Changes to a nanobody against bacterial ribosomal protein uS15

The nanobody covers a largely helical surface of the small ribosomal subunit protein uS15, where leucine, isoleucine and valine side chains lie among lysines and arginines. All structures and effects on binding described here are computational predictions, not measurements.

Target sequence: MLTQKAKEKVIEQHKIHETDSGSSEVQVALLSEEILRLISHLKKHPKDFSSKRGLLRQVAKRRTLLAYLKHESPKRYVALAKKLGIKAA

Starting nanobody: QVQLQESGGGLVQPGGSLTLSCAASGYTDPAVVDGWFRQAPGKENEGVAAIYDADGSTTYADSVKGRFTISRDNAKDTVYLRMNSLKPEDTAIYYCASLGYRRKSGIVYMYWGQGTQVTVSS

Structure prediction before any mutation:
Amino acid sequence: MLTQKAKEKVIEQHKIHETDSGSSEVQVALLSEEILRLISHLKKHPKDFSSKRGLLRQVAKRRTLLAYLKHESPKRYVALAKKLGIKAA
Amino acid sequence: QVQLQESGGGLVQPGGSLTLSCAASGYTDPAVVDGWFRQAPGKENEGVAAIYDADGSTTYADSVKGRFTISRDNAKDTVYLRMNSLKPEDTAIYYCASLGYRRKSGIVYMYWGQGTQVTVSS
């Protein structure tokens, strides 16, 4: 899991406004950092089956939030996808 | 540009079997994980099965373990999901996904298919 300091940095980078710590953008950004951490971890520890299951769970959760955001606000979705470097999928 | 296309969905009776296919084209970077995900109406997206590039190992959701098998044919760039002993609760849109990682930028990239409907009903 991300440290508290790492979480605070991600929240600050993706805020819509000063008090925003729970928006879809922030949640997707936190999930994206955790997914990256798990991928890097699994390259070094490919037999960590608990982390493999965790990766599937986080990917499913991120897809759900991205679909919700795309439905609610296509403009916010496009902006977030560009900021995070998410490709056409 | 990577494209994923699912096929093999349909209507089947409880206890029946289906095999889903996910054909991939246009890869420029190797994937780390290929997987199947599903979403039933009103439910969250659920990871169903995955196959890992590094060691060929597989992982399954508890709800499908023993009934579903993921496999990959590297010669055809195709991933399969063999589904046996299907239950009404397996009814969902099934999506294949390919997950990779671009080392220099640290960007996680994902490609998703458009989905194929599986309906298990008497």

Residues are numbered sequentially along each chain, without an antibody numbering scheme. At the start, the nanobody's framework residues Phe37 and Trp112 lie against the target around Val59, while its binding loops CDR2 and CDR3 reach toward target Lys52 and Ile39, respectively. Each trial changes the running best, initially this design, and is compared with it.

Trial 1 changes CDR3 tyrosine 101 to phenylalanine and arginine 102 to tryptophan. Tyr101 rests on target Leu36 and Lys43, while Arg102 has no stable partner. The variant is less likely to bind, by the model, and has no reliable pose. Losing two polar groups may matter, but their effects cannot be separated.

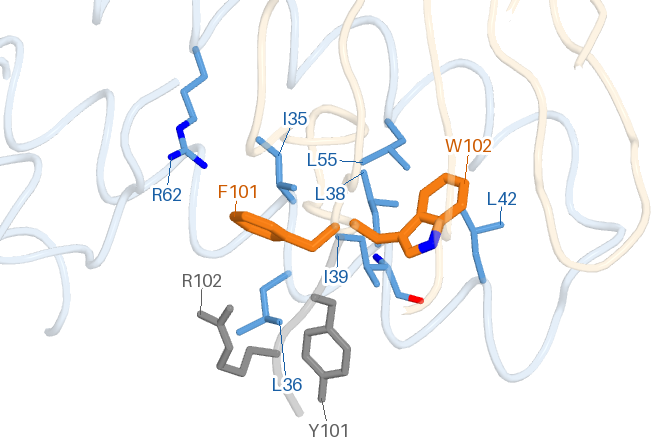
Tyrosine 101 to phenylalanine and arginine 102 to tryptophan, overlaid on the earlier pose near target Leu36 and Ile39, with old side chains gray, new ones orange and target residues blue. In every panel, a dashed line is a polar contact in that particular model; the discussion ignores those that don't recur across predictions.

Trial 2 changes CDR2 aspartate 55 to leucine. The aspartate forms a salt bridge with target Lys52. The model makes binding less likely and cannot place the nanobody with confidence. Leucine cannot pair with a charge and may be ill suited to this polar edge.

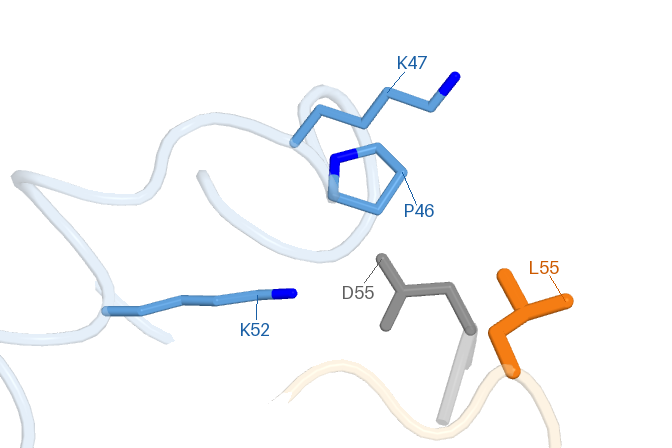
Aspartate 55 to leucine, overlaid near target Pro46, Lys47 and Lys52.

Trial 3 changes CDR3 isoleucine 107 to arginine, at a position lying against target Gly85. This design is more likely to bind, by the model, and becomes the running best. Arg107 only grazes target Leu84, and the nanobody's Leu99 loses its packing on target Ile39 and Leu55. These contacts do not explain the gain, though arginine may suit the partly negative carbonyl oxygens at a helix end.

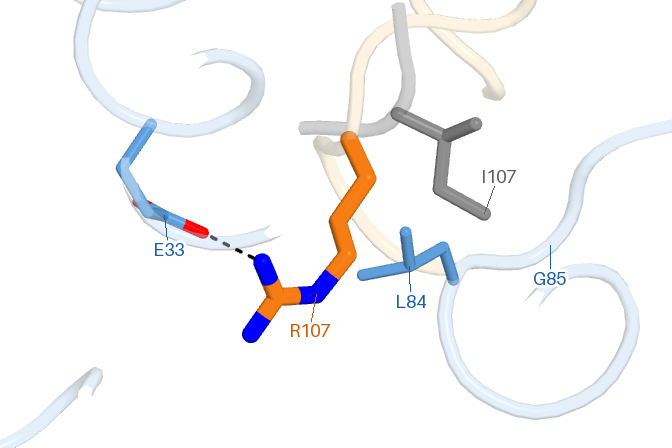
Isoleucine 107 to arginine, near target Glu33, Leu84 and Gly85.

Trial 4 changes tyrosine 52 to arginine and serine 57 to proline, both in CDR2. Tyr52 sits against target Lys52 and Leu55, and Ser57 hydrogen bonds to that lysine. Binding becomes far less likely in the model, with no dependable pose. Arginine may repel the lysine, and proline lacks serine's hydroxyl.

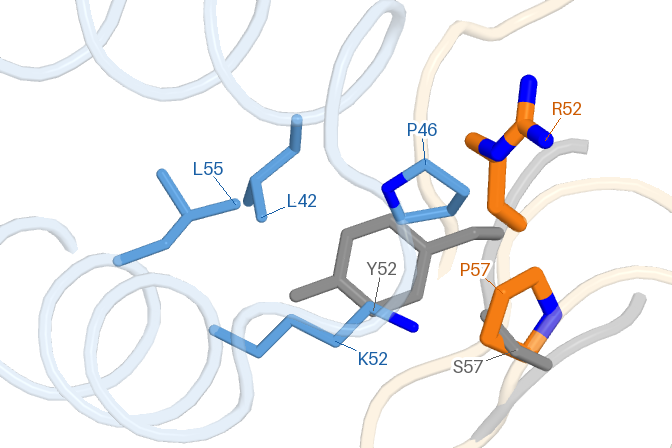
Tyrosine 52 to arginine and serine 57 to proline, overlaid near target Lys52 and Leu55.

Trial 5 changes tyrosine 52 to lysine and aspartate 55 to isoleucine. The tyrosine covers target Lys52 and Leu55, while the aspartate now merely brushes target Pro46. By the model, this variant is much less likely to bind. Its placement is uncertain, perhaps because CDR2 loses a ring and grows more positive beside a lysine.

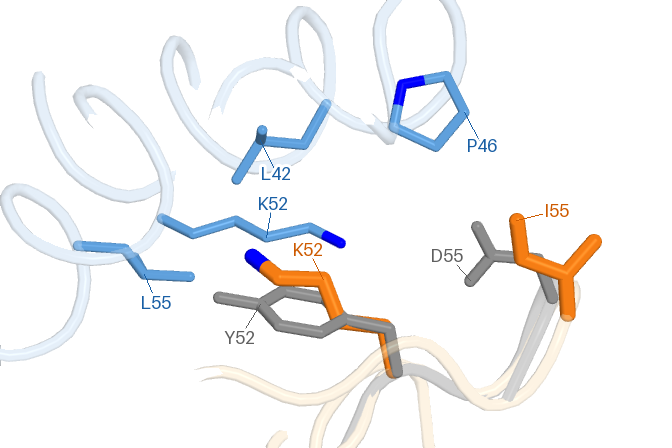
Tyrosine 52 to lysine and aspartate 55 to isoleucine, overlaid near target Pro46 and Lys52.

Trial 6 changes CDR2 serine 57 to threonine and threonine 59 to serine. Ser57 hydrogen bonds to target Lys52, and Thr59 leans on that residue and target Arg53. The predicted chance of binding falls, and the pose is unresolved. Both hydroxyls remain, so the position of a methyl group may matter.

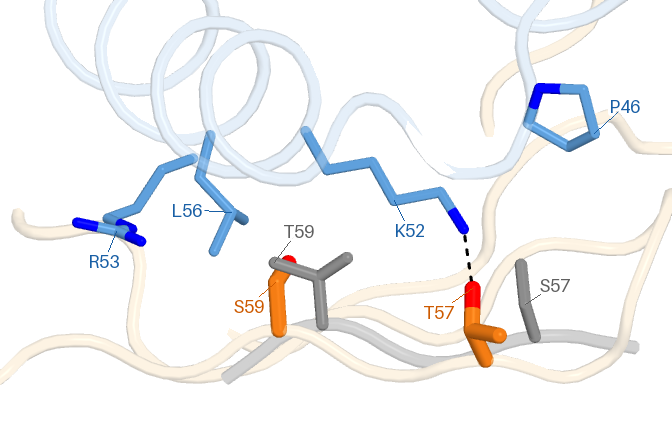
Serine 57 to threonine and threonine 59 to serine, near target Lys52, Arg53 and Leu56.

Trial 7 changes aspartate 55 to isoleucine and CDR3 glycine 106 to leucine. They lightly touch target Pro46 and Leu36, respectively. The result is less likely to bind, by the model, and lacks a trustworthy pose. Position 55 may prefer a polar residue even without a salt bridge, or the loop may need glycine's flexibility.

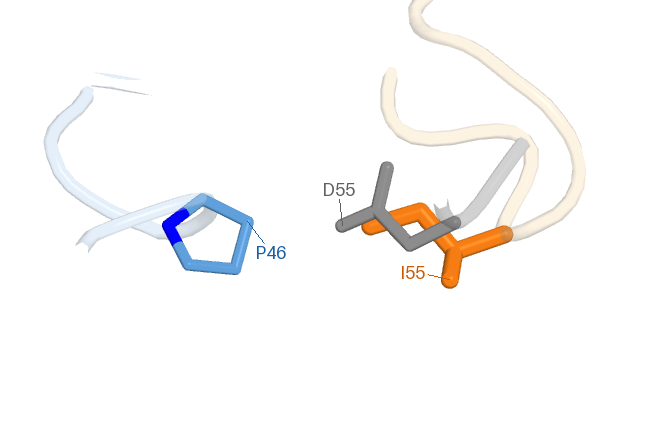
Aspartate 55 to isoleucine, near target Pro46.

Trial 8 changes CDR1 valine 33 to glutamate. The valine makes faint contact with target Leu55. The model finds binding far less likely and settles on no pose. The probable cost is burying a charge beside a hydrophobic patch, which strips away its water.

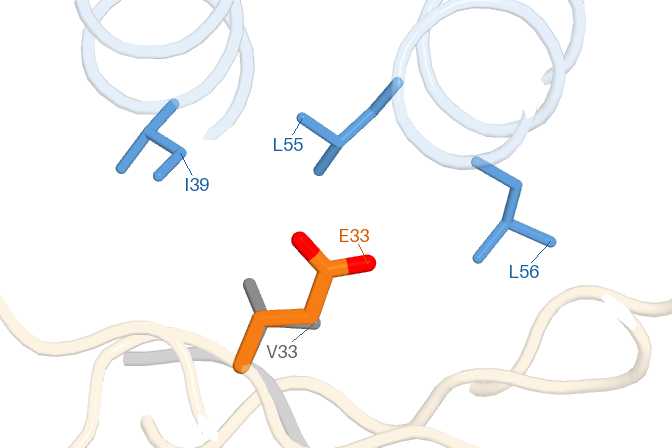
Valine 33 to glutamate, overlaid near target Ile39, Leu55 and Leu56.

Trial 9 changes tyrosine 52 to arginine and CDR3 leucine 99 to glycine. Tyr52 lies on target Lys52 and Leu55, and Leu99 skims target Ile35, Ile39 and Val59. Modelled binding is much less likely, with no clear placement. Both changes plausibly remove cover from the target's hydrophobic side chains.

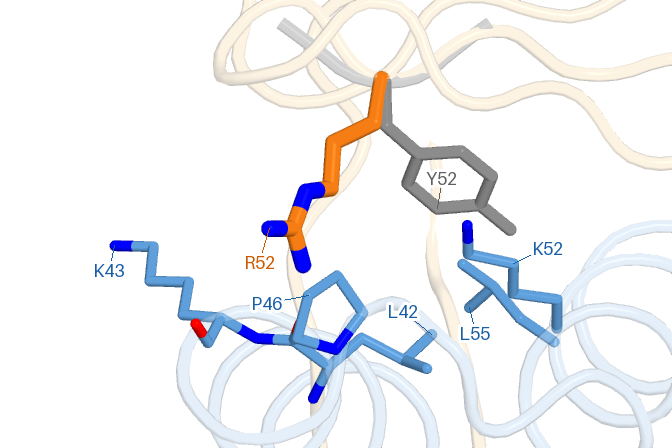
Tyrosine 52 to arginine, overlaid near target Leu42, Lys52 and Leu55.

Trial 10 changes CDR1 valine 32 to alanine and CDR3 methionine 110 to isoleucine. Val32 presses on target Ile39, and Met110 on target Val59 and Arg62. The design is far more likely to bind, by the model, and is the new running best. Ile110 keeps methionine's partners, while Ala32 scarcely reaches Ile39. The nanobody's Tyr101 gains a hydrogen bond to target Lys43, and its Val108 trades target Ile35, Leu36 and Ile39 for Ser32. A smaller residue at 32 and a stiffer one at 110 may let CDR3 settle differently, but neither change is tested alone.

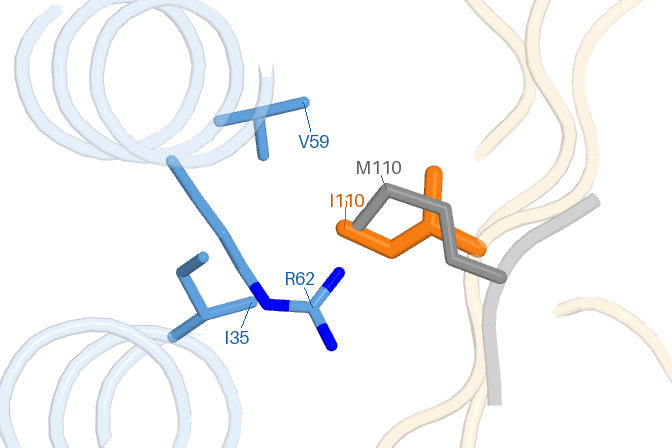
Methionine 110 to isoleucine, near target Ile35, Val59 and Arg62.

Trial 11 changes arginine 102 to threonine and glycine 106 to phenylalanine. The old residues just reach target Gly85 and Leu36, respectively. In the model, binding is less likely. Neither replacement finds a lasting partner. The nanobody's Val108 swaps target Ser32 for Leu36, while its Leu99 leaves target Val59 and its Ile110 leaves target Arg62, suggesting a disturbed loop.

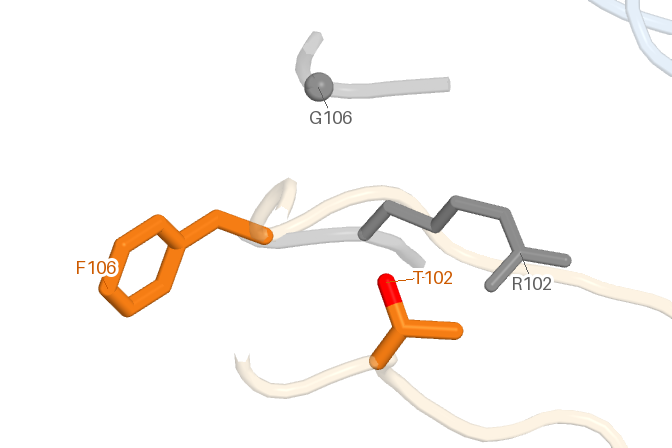
Arginine 102 to threonine and glycine 106 to phenylalanine, with the old nanobody overlaid on the new pose and no target residue close enough to draw.

Trial 12 changes tyrosine 52 to glutamate and CDR3 valine 108 to isoleucine. They rest on target Lys52 and Ser32, respectively. The variant is far less likely to bind, by the model, and its pose is doubtful. A negative charge seems no substitute for the ring, even beside lysine, though a larger residue at 108 could also crowd the interface.

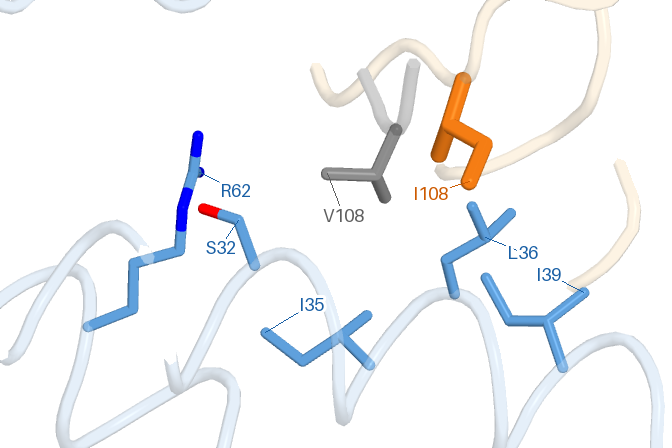
Valine 108 to isoleucine, overlaid near target Ser32, Ile35 and Leu36.

Trial 13 changes CDR3 arginine 103, which has no consistent target contact, to glutamate. The model rates binding less likely. Glu103 also finds no partner, and the nanobody's Arg107 gains contact with target Gly85. The contacts leave this result unexplained.

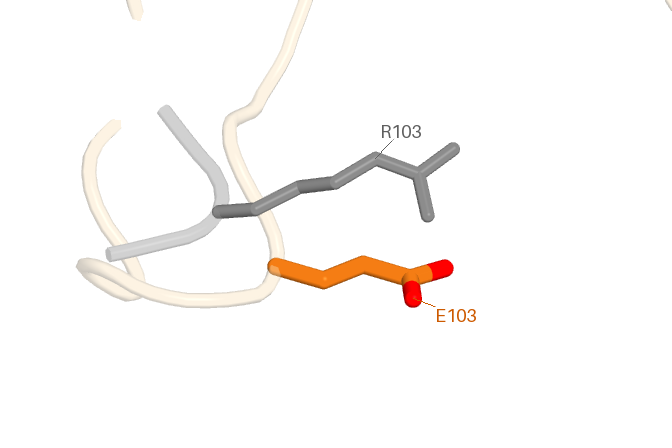
Arginine 103 to glutamate, with no target residue close enough to draw.

Trial 14 changes tyrosine 52 to histidine and serine 57 to arginine. Both engage target Lys52, the serine through a hydrogen bond. Predicted binding becomes far less likely, and no firm pose emerges. Histidine may be too small and polar, and arginine may repel the lysine.

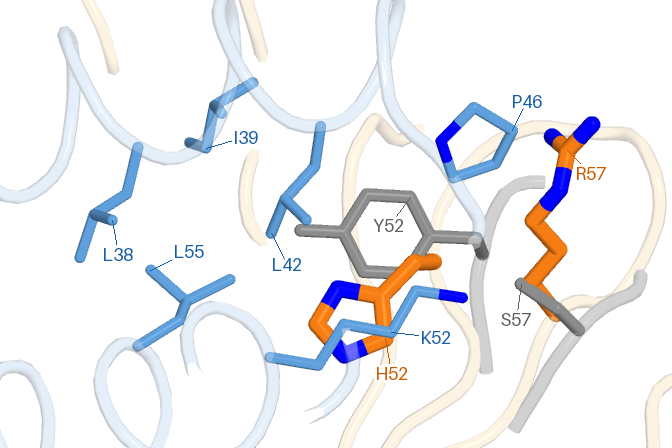
Tyrosine 52 to histidine and serine 57 to arginine, overlaid near target Leu42, Lys52 and Leu55.

Trial 15 changes alanine 32 to isoleucine and glycine 106 to tyrosine. They lie at the edge of contact with target Ile39 and Leu36, respectively. This pair is less likely to bind, by the model. Ile32 packs against Ile39, while Tyr106 only brushes Leu36. The nanobody's Tyr101 loses its hydrogen bond, and its Val108 returns to its partners from before trial 10. Bulk at 32 may therefore favor the earlier CDR3 arrangement, although Tyr106 could contribute.

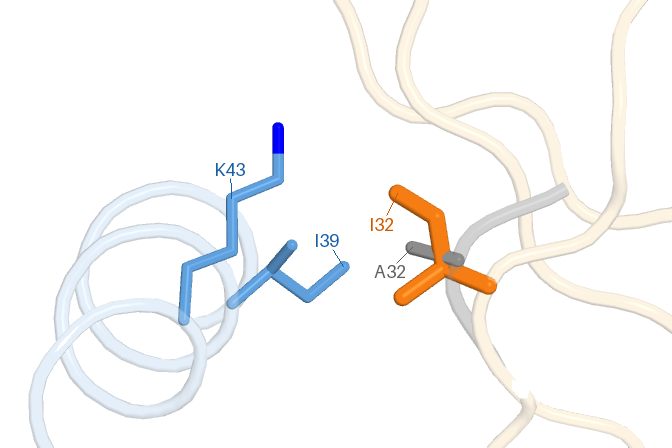
Alanine 32 to isoleucine, near target Ile39 and Lys43.

Trial 16 changes CDR2 alanine 50 to methionine and tyrosine 52 to arginine. They sit on target Leu56 and Lys52, respectively. The modelled likelihood of binding drops sharply. The pose shifts, with Met50 against target Leu55 and Leu56 and Arg52 grazing target Leu42, Lys43 and Pro46. The nanobody's Tyr101 loses its hydrogen bond. Methionine's bulk or arginine's charge may displace the loop.

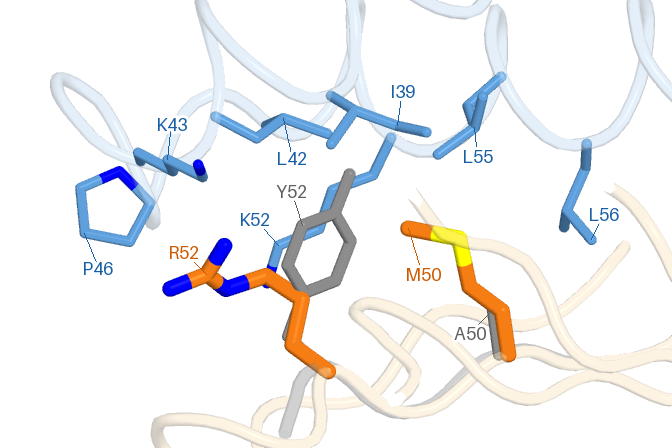
Alanine 50 to methionine and tyrosine 52 to arginine, near target Leu42, Lys52 and Leu56.

Trial 17 changes tyrosine 52 to phenylalanine and tyrosine 101 to serine. Tyr52 rests on target Lys52, while Tyr101 contacts target Leu36 and hydrogen bonds to target Lys43. The design is more likely to bind, by the model, and both changes are kept. Phe52 packs against target Leu42, Lys52 and Leu55, whereas Ser101 hardly touches Leu36. The nanobody's Thr59 gains target Leu56, and its Leu99 loses target Val59. A wholly nonpolar ring may fit the leucines better, but the credit cannot be divided.

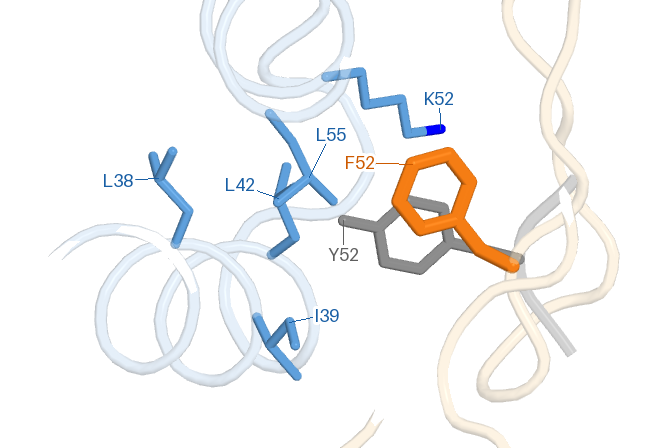
Tyrosine 52 to phenylalanine, near target Leu42, Lys52 and Leu55.

The design from trial 17 is the best overall, carrying Ala32, Phe52, Ser101, Arg107 and Ile110. By the model, it is far more likely to bind than the starting design, and its interface is predicted with confidence.

Final nanobody: QVQLQESGGGLVQPGGSLTLSCAASGYTDPAAVDGWFRQAPGKENEGVAAIFDADGSTTYADSVKGRFTISRDNAKDTVYLRMNSLKPEDTAIYYCASLGSRRKSGRVYIYWGQGTQVTVSS

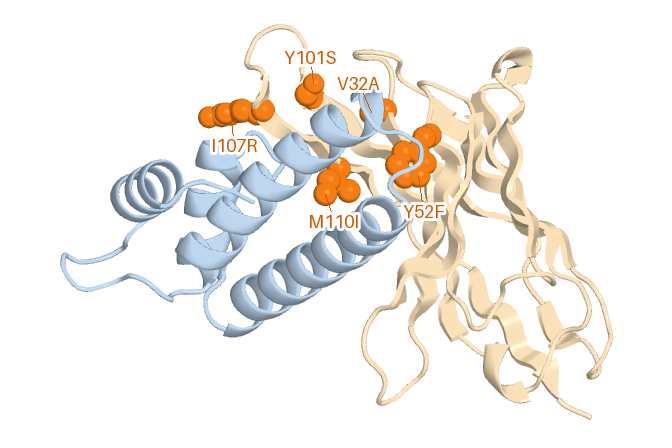
The final complex, with the target pale blue, the nanobody pale orange and side chains that differ from the start as orange spheres.

The predictions favor nonpolar cover for the middle of this surface. The nanobody's Phe37, Ala50, Ile110 and Trp112 together cover target Leu56, Val59 and Ala60, and position 52 appears to need a large aromatic ring against target Leu42, Lys52 and Leu55. Polar side chains suit the rim. In the final model, the nanobody's Ser57 hydrogen bonds to target Lys52 and its Asp62 forms a salt bridge with target Arg53, while its Arg102 and Arg107 hydrogen bond to the backbone of target Gly85 and Lys83, respectively.

Single changes argue against glutamate at nanobody positions 33 and 103 and leucine at 55. Paired changes, which are less conclusive, favor a small residue at 32 and argue against charged residues or histidine at 52, bulk at 106, and replacing Ser57 or Arg102.